The target is small ribosomal subunit protein bS6 from Candidatus Levybacteria.

Target sequence: MRKYQLTLVTKSSDSAKKKAIDSVKGMLKAAKIEKEEELGEKDLAYSIKRETKGFYTNYLFSADSLPAGFEKRLNADENVLRFLVIKL

Starting nanobody, numbered sequentially along the chain: QVQLQESGGGLVQPGGSLRLSCAASGSIFDLNLNGWYRQVPGKERELVATILDATSPSFADSARGRFTISRGNAKNTVYLQMNNLKPEDTAVYYCWSLDLQVDIEPTWGQGTQVTVSS

All structures and binding effects here are predicted by computation, and none is measured.

The first step is V102→I in CDR3, and this form is predicted to grip the target about as tightly as the starting design. Valine only grazes the target's R82, while the longer isoleucine rests against its Y46. That contact brings no evident gain, so the starting design remains the incumbent, our best so far.

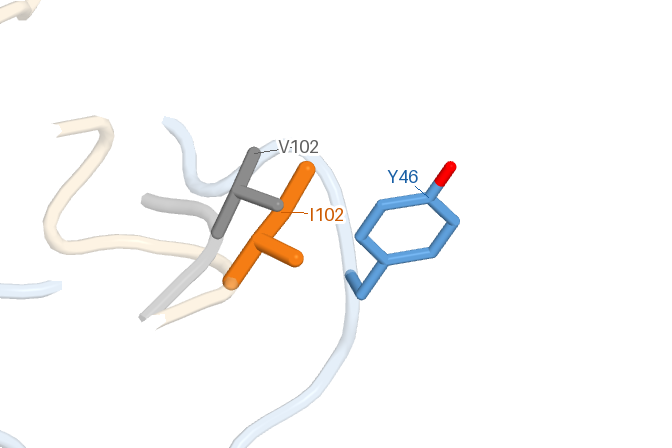
V102→I beside target Y46, with the old side chain gray, the new one orange and the target blue. Each close-up shows one of several predicted models, with close polar atoms joined by dashes; the discussion ignores those that don't recur across predictions.

Next come L31→I and L33→F in CDR1, with D103→A in CDR3: likely no change in binding. I31 adds target Y56 to its K42 contact, F33 adds target T7 to L84 and I86, and A103 has no steady partner. Hydrogen bonds to the target's Q5 and D43 disappear elsewhere, perhaps cancelling the extra packing. The incumbent stays.

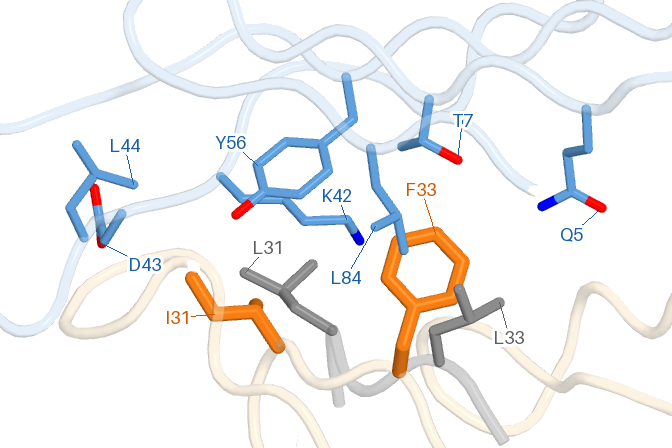
L31→I and L33→F near target T7, K42, Y56 and L84.

With L31→V applied alongside L52→I and S58→G in CDR2, predicted binding is maintained. V31 gains target Y56, but I52 loses target T7, and glycine has no hydroxyl to bond with target Q5. The salt bridge from binder D53 to target K42 also goes. Nothing is carried forward.

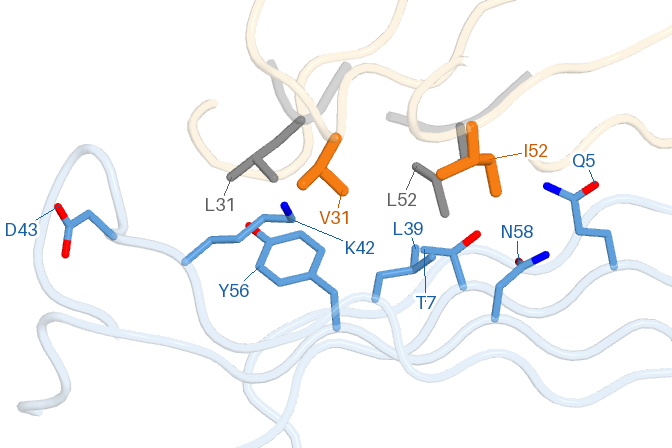
L31→V and L52→I among target T7, L39, K42, Y56 and N58.

The L52→P, S56→N, F59→L variant of CDR2 is predicted to bind less tightly than the incumbent. Previously L52 lay against the target's T7, L39 and N58, S56 hydrogen-bonded to its E37, and F59 brushed its L88. The variant cannot be placed reliably, so we have no new contacts to read. Proline may distort the loop, but that is conjecture.

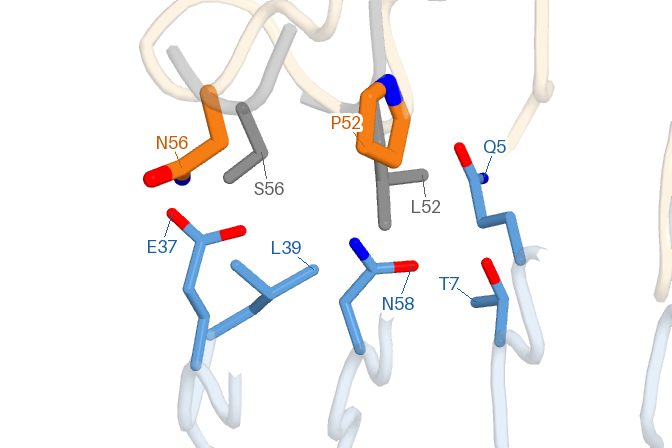
L52→P and S56→N with target T7, E37, L39 and N58.

If L98→V, Q101→R and V102→I were made in CDR3, binding would probably improve. V98 keeps leucine's contact with target L84. Q101 bonded to the backbone of target D43 and A45; R101 instead pairs backbone to backbone with A45 and forms a backbone hydrogen bond with target Y56. I102 gains one with target R82. Since V102→I alone was neutral, the gain seems to need one or both of its companions, perhaps by reseating the loop. This becomes the incumbent.

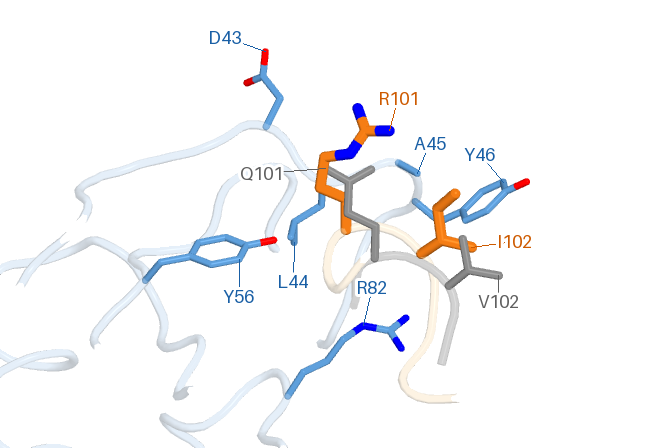
Q101→R and V102→I near target D43, A45, Y46, Y56 and R82.

In the models, the D53→S variant of CDR2 binds more strongly than the incumbent. The aspartate lost its salt bridge to target K42 in the previous step and now only skims target L39. Serine has no steady contact either, but binder F29 settles against target K42 and Y56, and binder L33 against L84. Removing an unpaired charge plausibly lets the neighboring loops sit better. We keep S53.

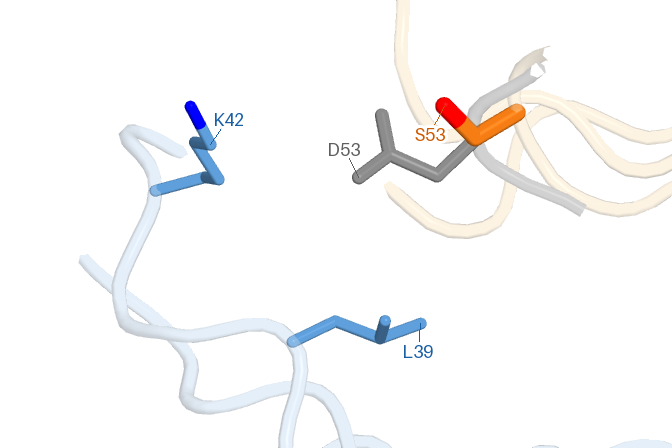
D53→S near target L39 and K42.

The F29→Y, L52→E, S58→R form is expected to grip the target far less tightly. Y29 loses phenylalanine's packing in CDR1. E52 hydrogen-bonds to target N58, but gives up L39 and brings a negative charge close to E37. R58 trades the target's Q5 and L88 for a salt bridge to E37 and contact with L60. The new polar interactions apparently cannot repay the lost packing and the charge repulsion.

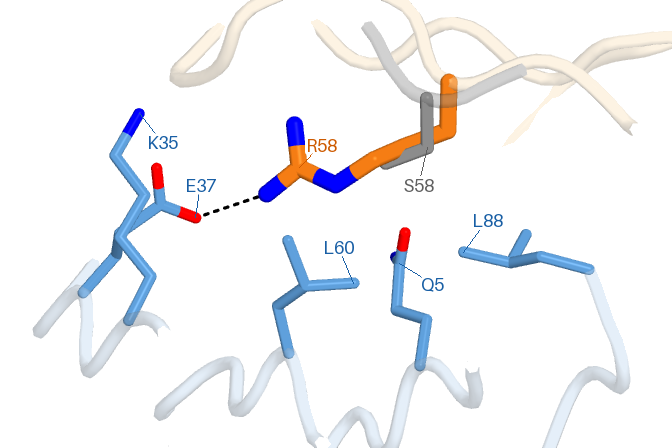
S58→R among target Q5, K35, E37, L60 and L88.

For D103→G, the forecast is worse binding. Both residues lie at the fringe, just brushing target R82. Although binder L100 gains a backbone hydrogen bond to target Y56, F29 and L33 lose the packing they acquired with S53. The cost may therefore be indirect, through a shift in how the binder sits. D103 stays.

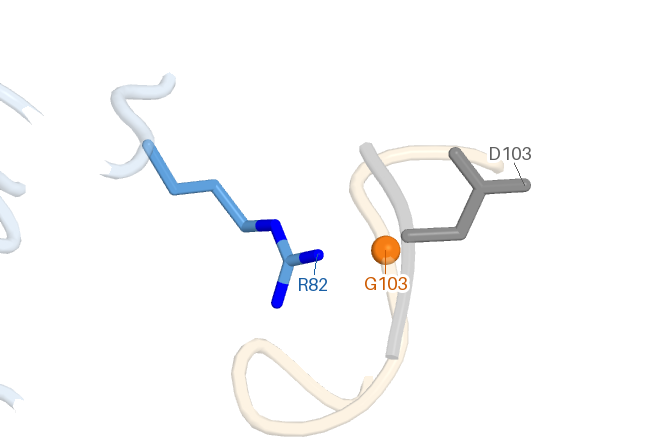
D103→G beside target R82.

With L33→V, T55→E and S58→G applied, predicted binding is enhanced. V33 keeps target L84 and exchanges I86 for T7. Where threonine hardly reached the target, E55 in CDR2 makes a salt bridge and a backbone hydrogen bond with K35, despite the like charge of nearby E37. G58 gives up the bond to target Q5, while binder S53 gains one to E37. We cannot divide the credit, and all three mutations enter the incumbent.

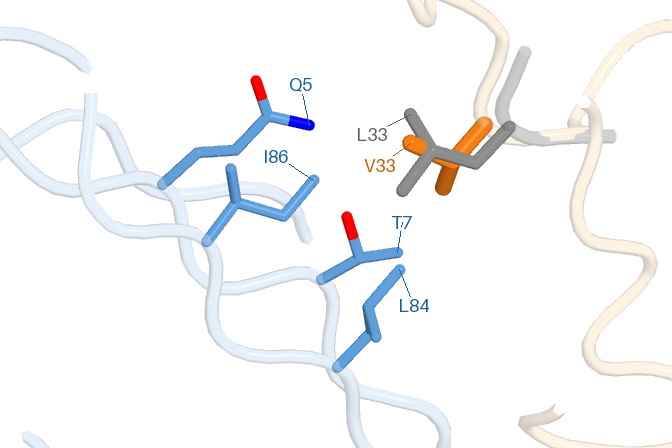
L33→V near target Q5, T7, L84 and I86.

The E55→D variant is computed to bind about as tightly as the incumbent. The shorter acid keeps the backbone hydrogen bond to target K35 and stays near E37, but loses the salt bridge. That bridge evidently contributes little, as is common for exposed charge pairs. We retain E55.

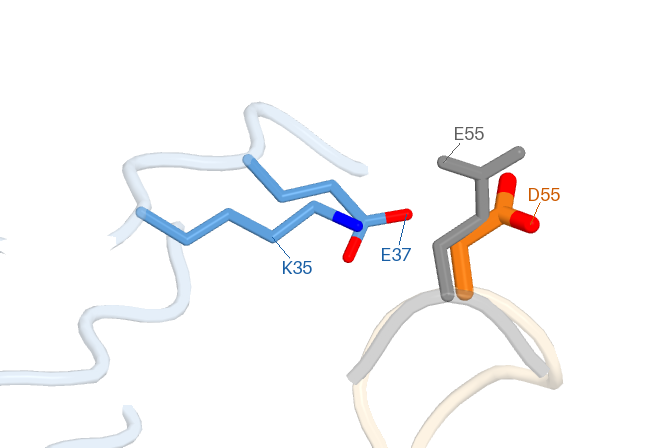
E55→D beside target K35 and E37.

If D99→I were made in CDR3, binding would probably be severely compromised. Aspartate makes only glancing contact with target Y56, and isoleucine finds no steady partner. Elsewhere, binder F29 leaves target K42 and binder L100 leaves L84. The direct contacts at 99 cannot explain so large a loss; aspartate may help hold the loop in shape.

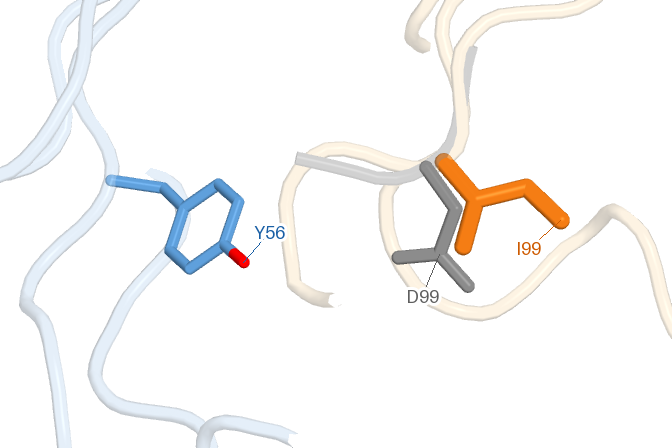
D99→I near target Y56.

It seems from the models that the V33→Y variant binds much less strongly than the incumbent. Tyrosine touches more of the target, adding Q5 and I86 to T7 and L84, and new hydrogen bonds appear elsewhere. Yet binder F29, V98 and L100 lose contact with target K42, L84 and V9, respectively. Phenylalanine was tolerated here in an earlier combination, so the trouble may be the hydroxyl, or fitting a ring into the changed interface.

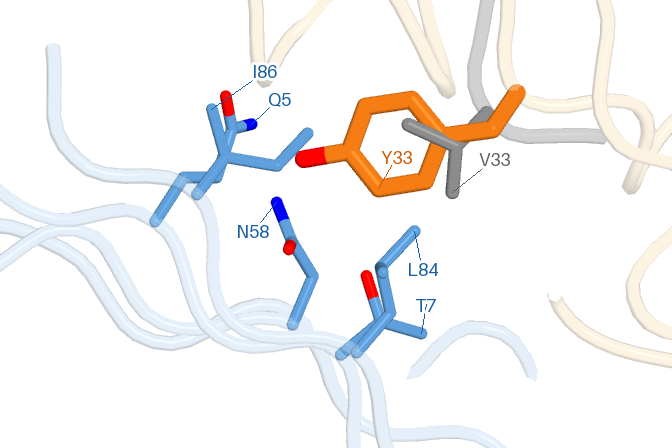
V33→Y among target Q5, T7, N58, L84 and I86.

The L52→I, D103→G, I104→T form is predicted to grip the target more tightly. I52 adds target T7 to L39 and N58. G103 remains marginal, while T104 in CDR3 lies against target R82, which isoleucine only grazed. Notice that D103→G was unfavorable alone and L52→I belonged to a neutral set, so a mutation's value can depend on its company. This is the new incumbent.

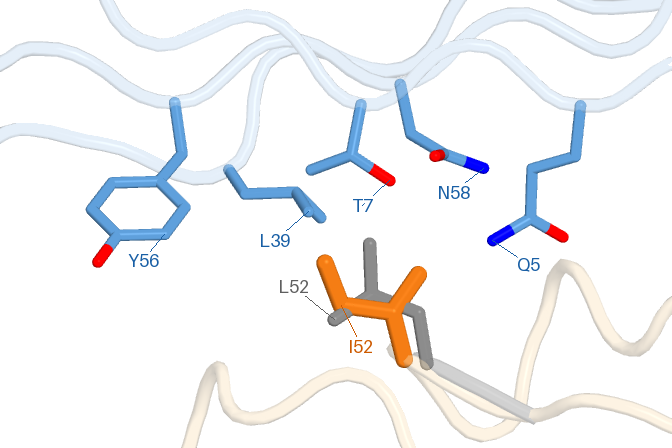
L52→I among target T7, L39, Y56 and N58.

For L31→V, I52→L and I102→V, the likely result is worse binding. V31 loses target L39 and L52 loses target T7, whereas V102 preserves the backbone hydrogen bonds to target Y46 and R82. Binder F29 and W96 also lose contacts. Thinner packing across the target's sheet is a reasonable explanation, and the incumbent stands.

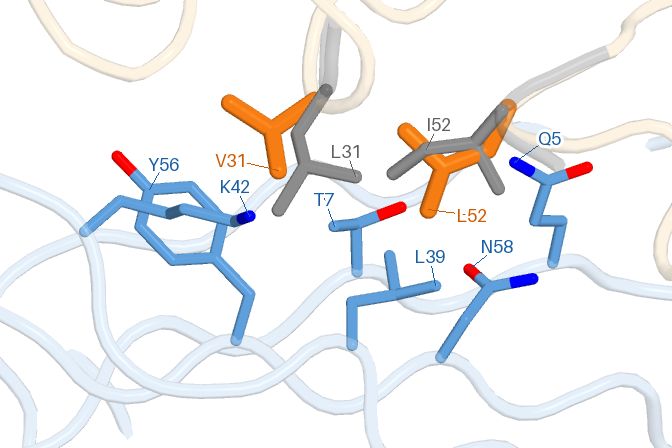
L31→V and I52→L near target T7, L39, K42, Y56 and N58.

With L31→V, E55→R and I102→P applied, predicted binding is sharply reduced. V31 again loses target L39, although R55 turns repulsion from target E37 into a salt bridge. P102 touches target A45 and retains backbone bonds, but its neighbor R101 loses those to A45 and R82. Proline may strain CDR3 more than better charge matching can offset.

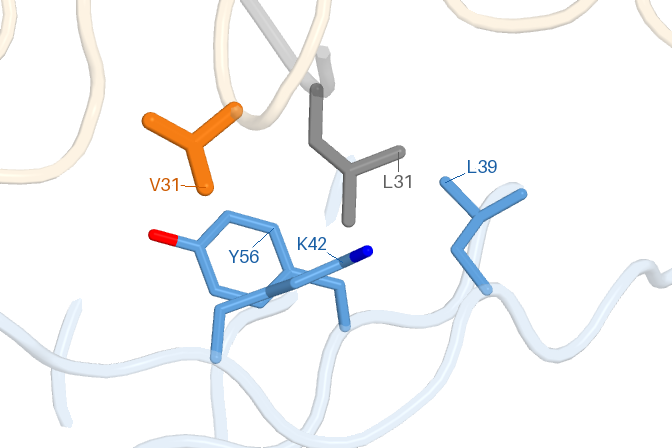
L31→V near target L39, K42 and Y56.

The L31→Y, S53→G, G103→E variant is expected to bind far less tightly than the incumbent. Y31 holds target K42 and Y56 but not L39, G53 cannot make serine's hydrogen bond to target E37, and E103 barely reaches target R82. Binder F29 also slips off K42. The losses in CDR1 and CDR2 offer a plausible cause, though no mutation is isolated.

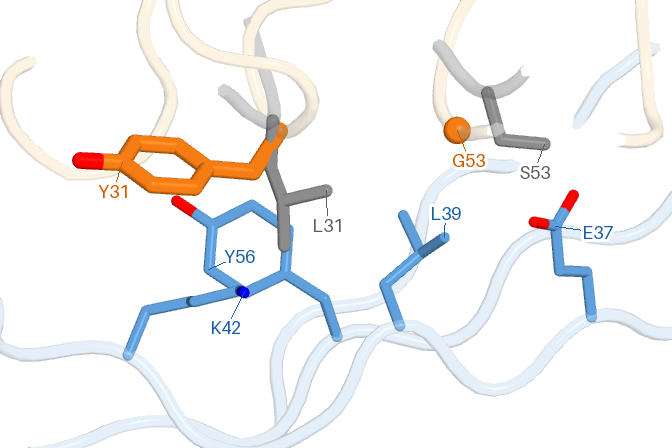
L31→Y and S53→G with target E37, L39, K42 and Y56.

If L31→V, S53→T and I102→P were made, binding would probably be greatly weakened. V31 keeps leucine's partners this time, and T53 still bonds to target E37. P102 lies against target A45 and Y46, keeping the backbone bond to R82 but losing that to Y46. These modest changes explain the drop poorly, though both variants pairing V31 with P102 fare badly.

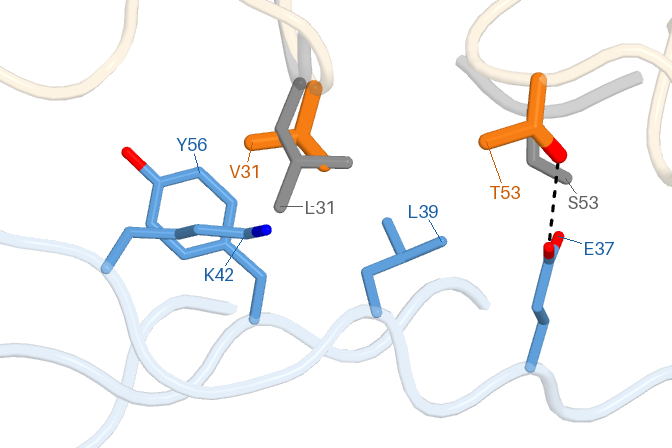
L31→V and S53→T with target E37, L39, K42 and Y56.

The best design overall is thus the incumbent established by L52→I, D103→G and I104→T. It also carries L33→V, D53→S, T55→E, S58→G, L98→V, Q101→R and V102→I. Its interface is modelled with confidence, and it is predicted to bind far better than the start.

Final sequence: QVQLQESGGGLVQPGGSLRLSCAASGSIFDLNVNGWYRQVPGKERELVATIISAESPGFADSARGRFTISRGNAKNTVYLQMNNLKPEDTAVYYCWSVDLRIGTEPTWGQGTQVTVSS

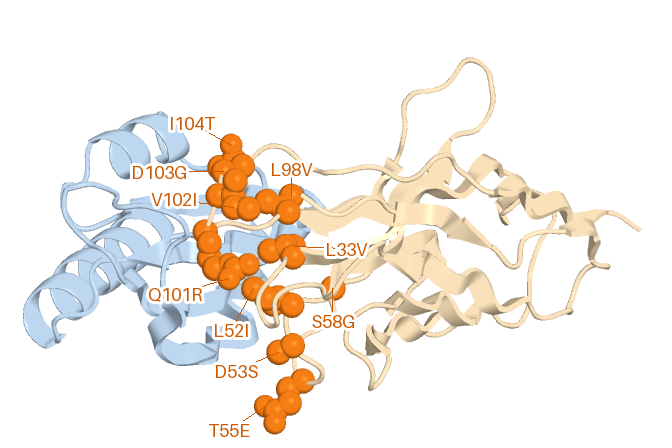
The final complex, with the target pale blue, the binder pale orange and side chains that differ from the start as orange spheres.

What does this target want? The predictions favor close nonpolar packing on its sheet. Binder V33, W96, V98 and L100 surround target L84, with L100 also reaching T7 and V9, and framework L47 covers I86 and L88. Aliphatic I52 and L31 meet target L39, while aromatic F29 lies against K42. In CDR3, R101 and I102 make backbone hydrogen bonds with the target's A45, Y46 and R82, and T104 rests on R82. Small hydroxyl side chains suit the polar sites, with binder T50 bonding to target Q5, and S53 and S56 to E37. Either acid serves at binder position 55.

The predictions argue against tyrosine at binder position 33, isoleucine in place of D99, and a return to aspartate at 53. Less certainly, because these mutations came in groups, they disfavor proline at 52 or 102, an acid at 52, and tyrosine at 29 or 31. Throughout, they favor preserving existing packing and loop geometry over adding a salt bridge at their expense.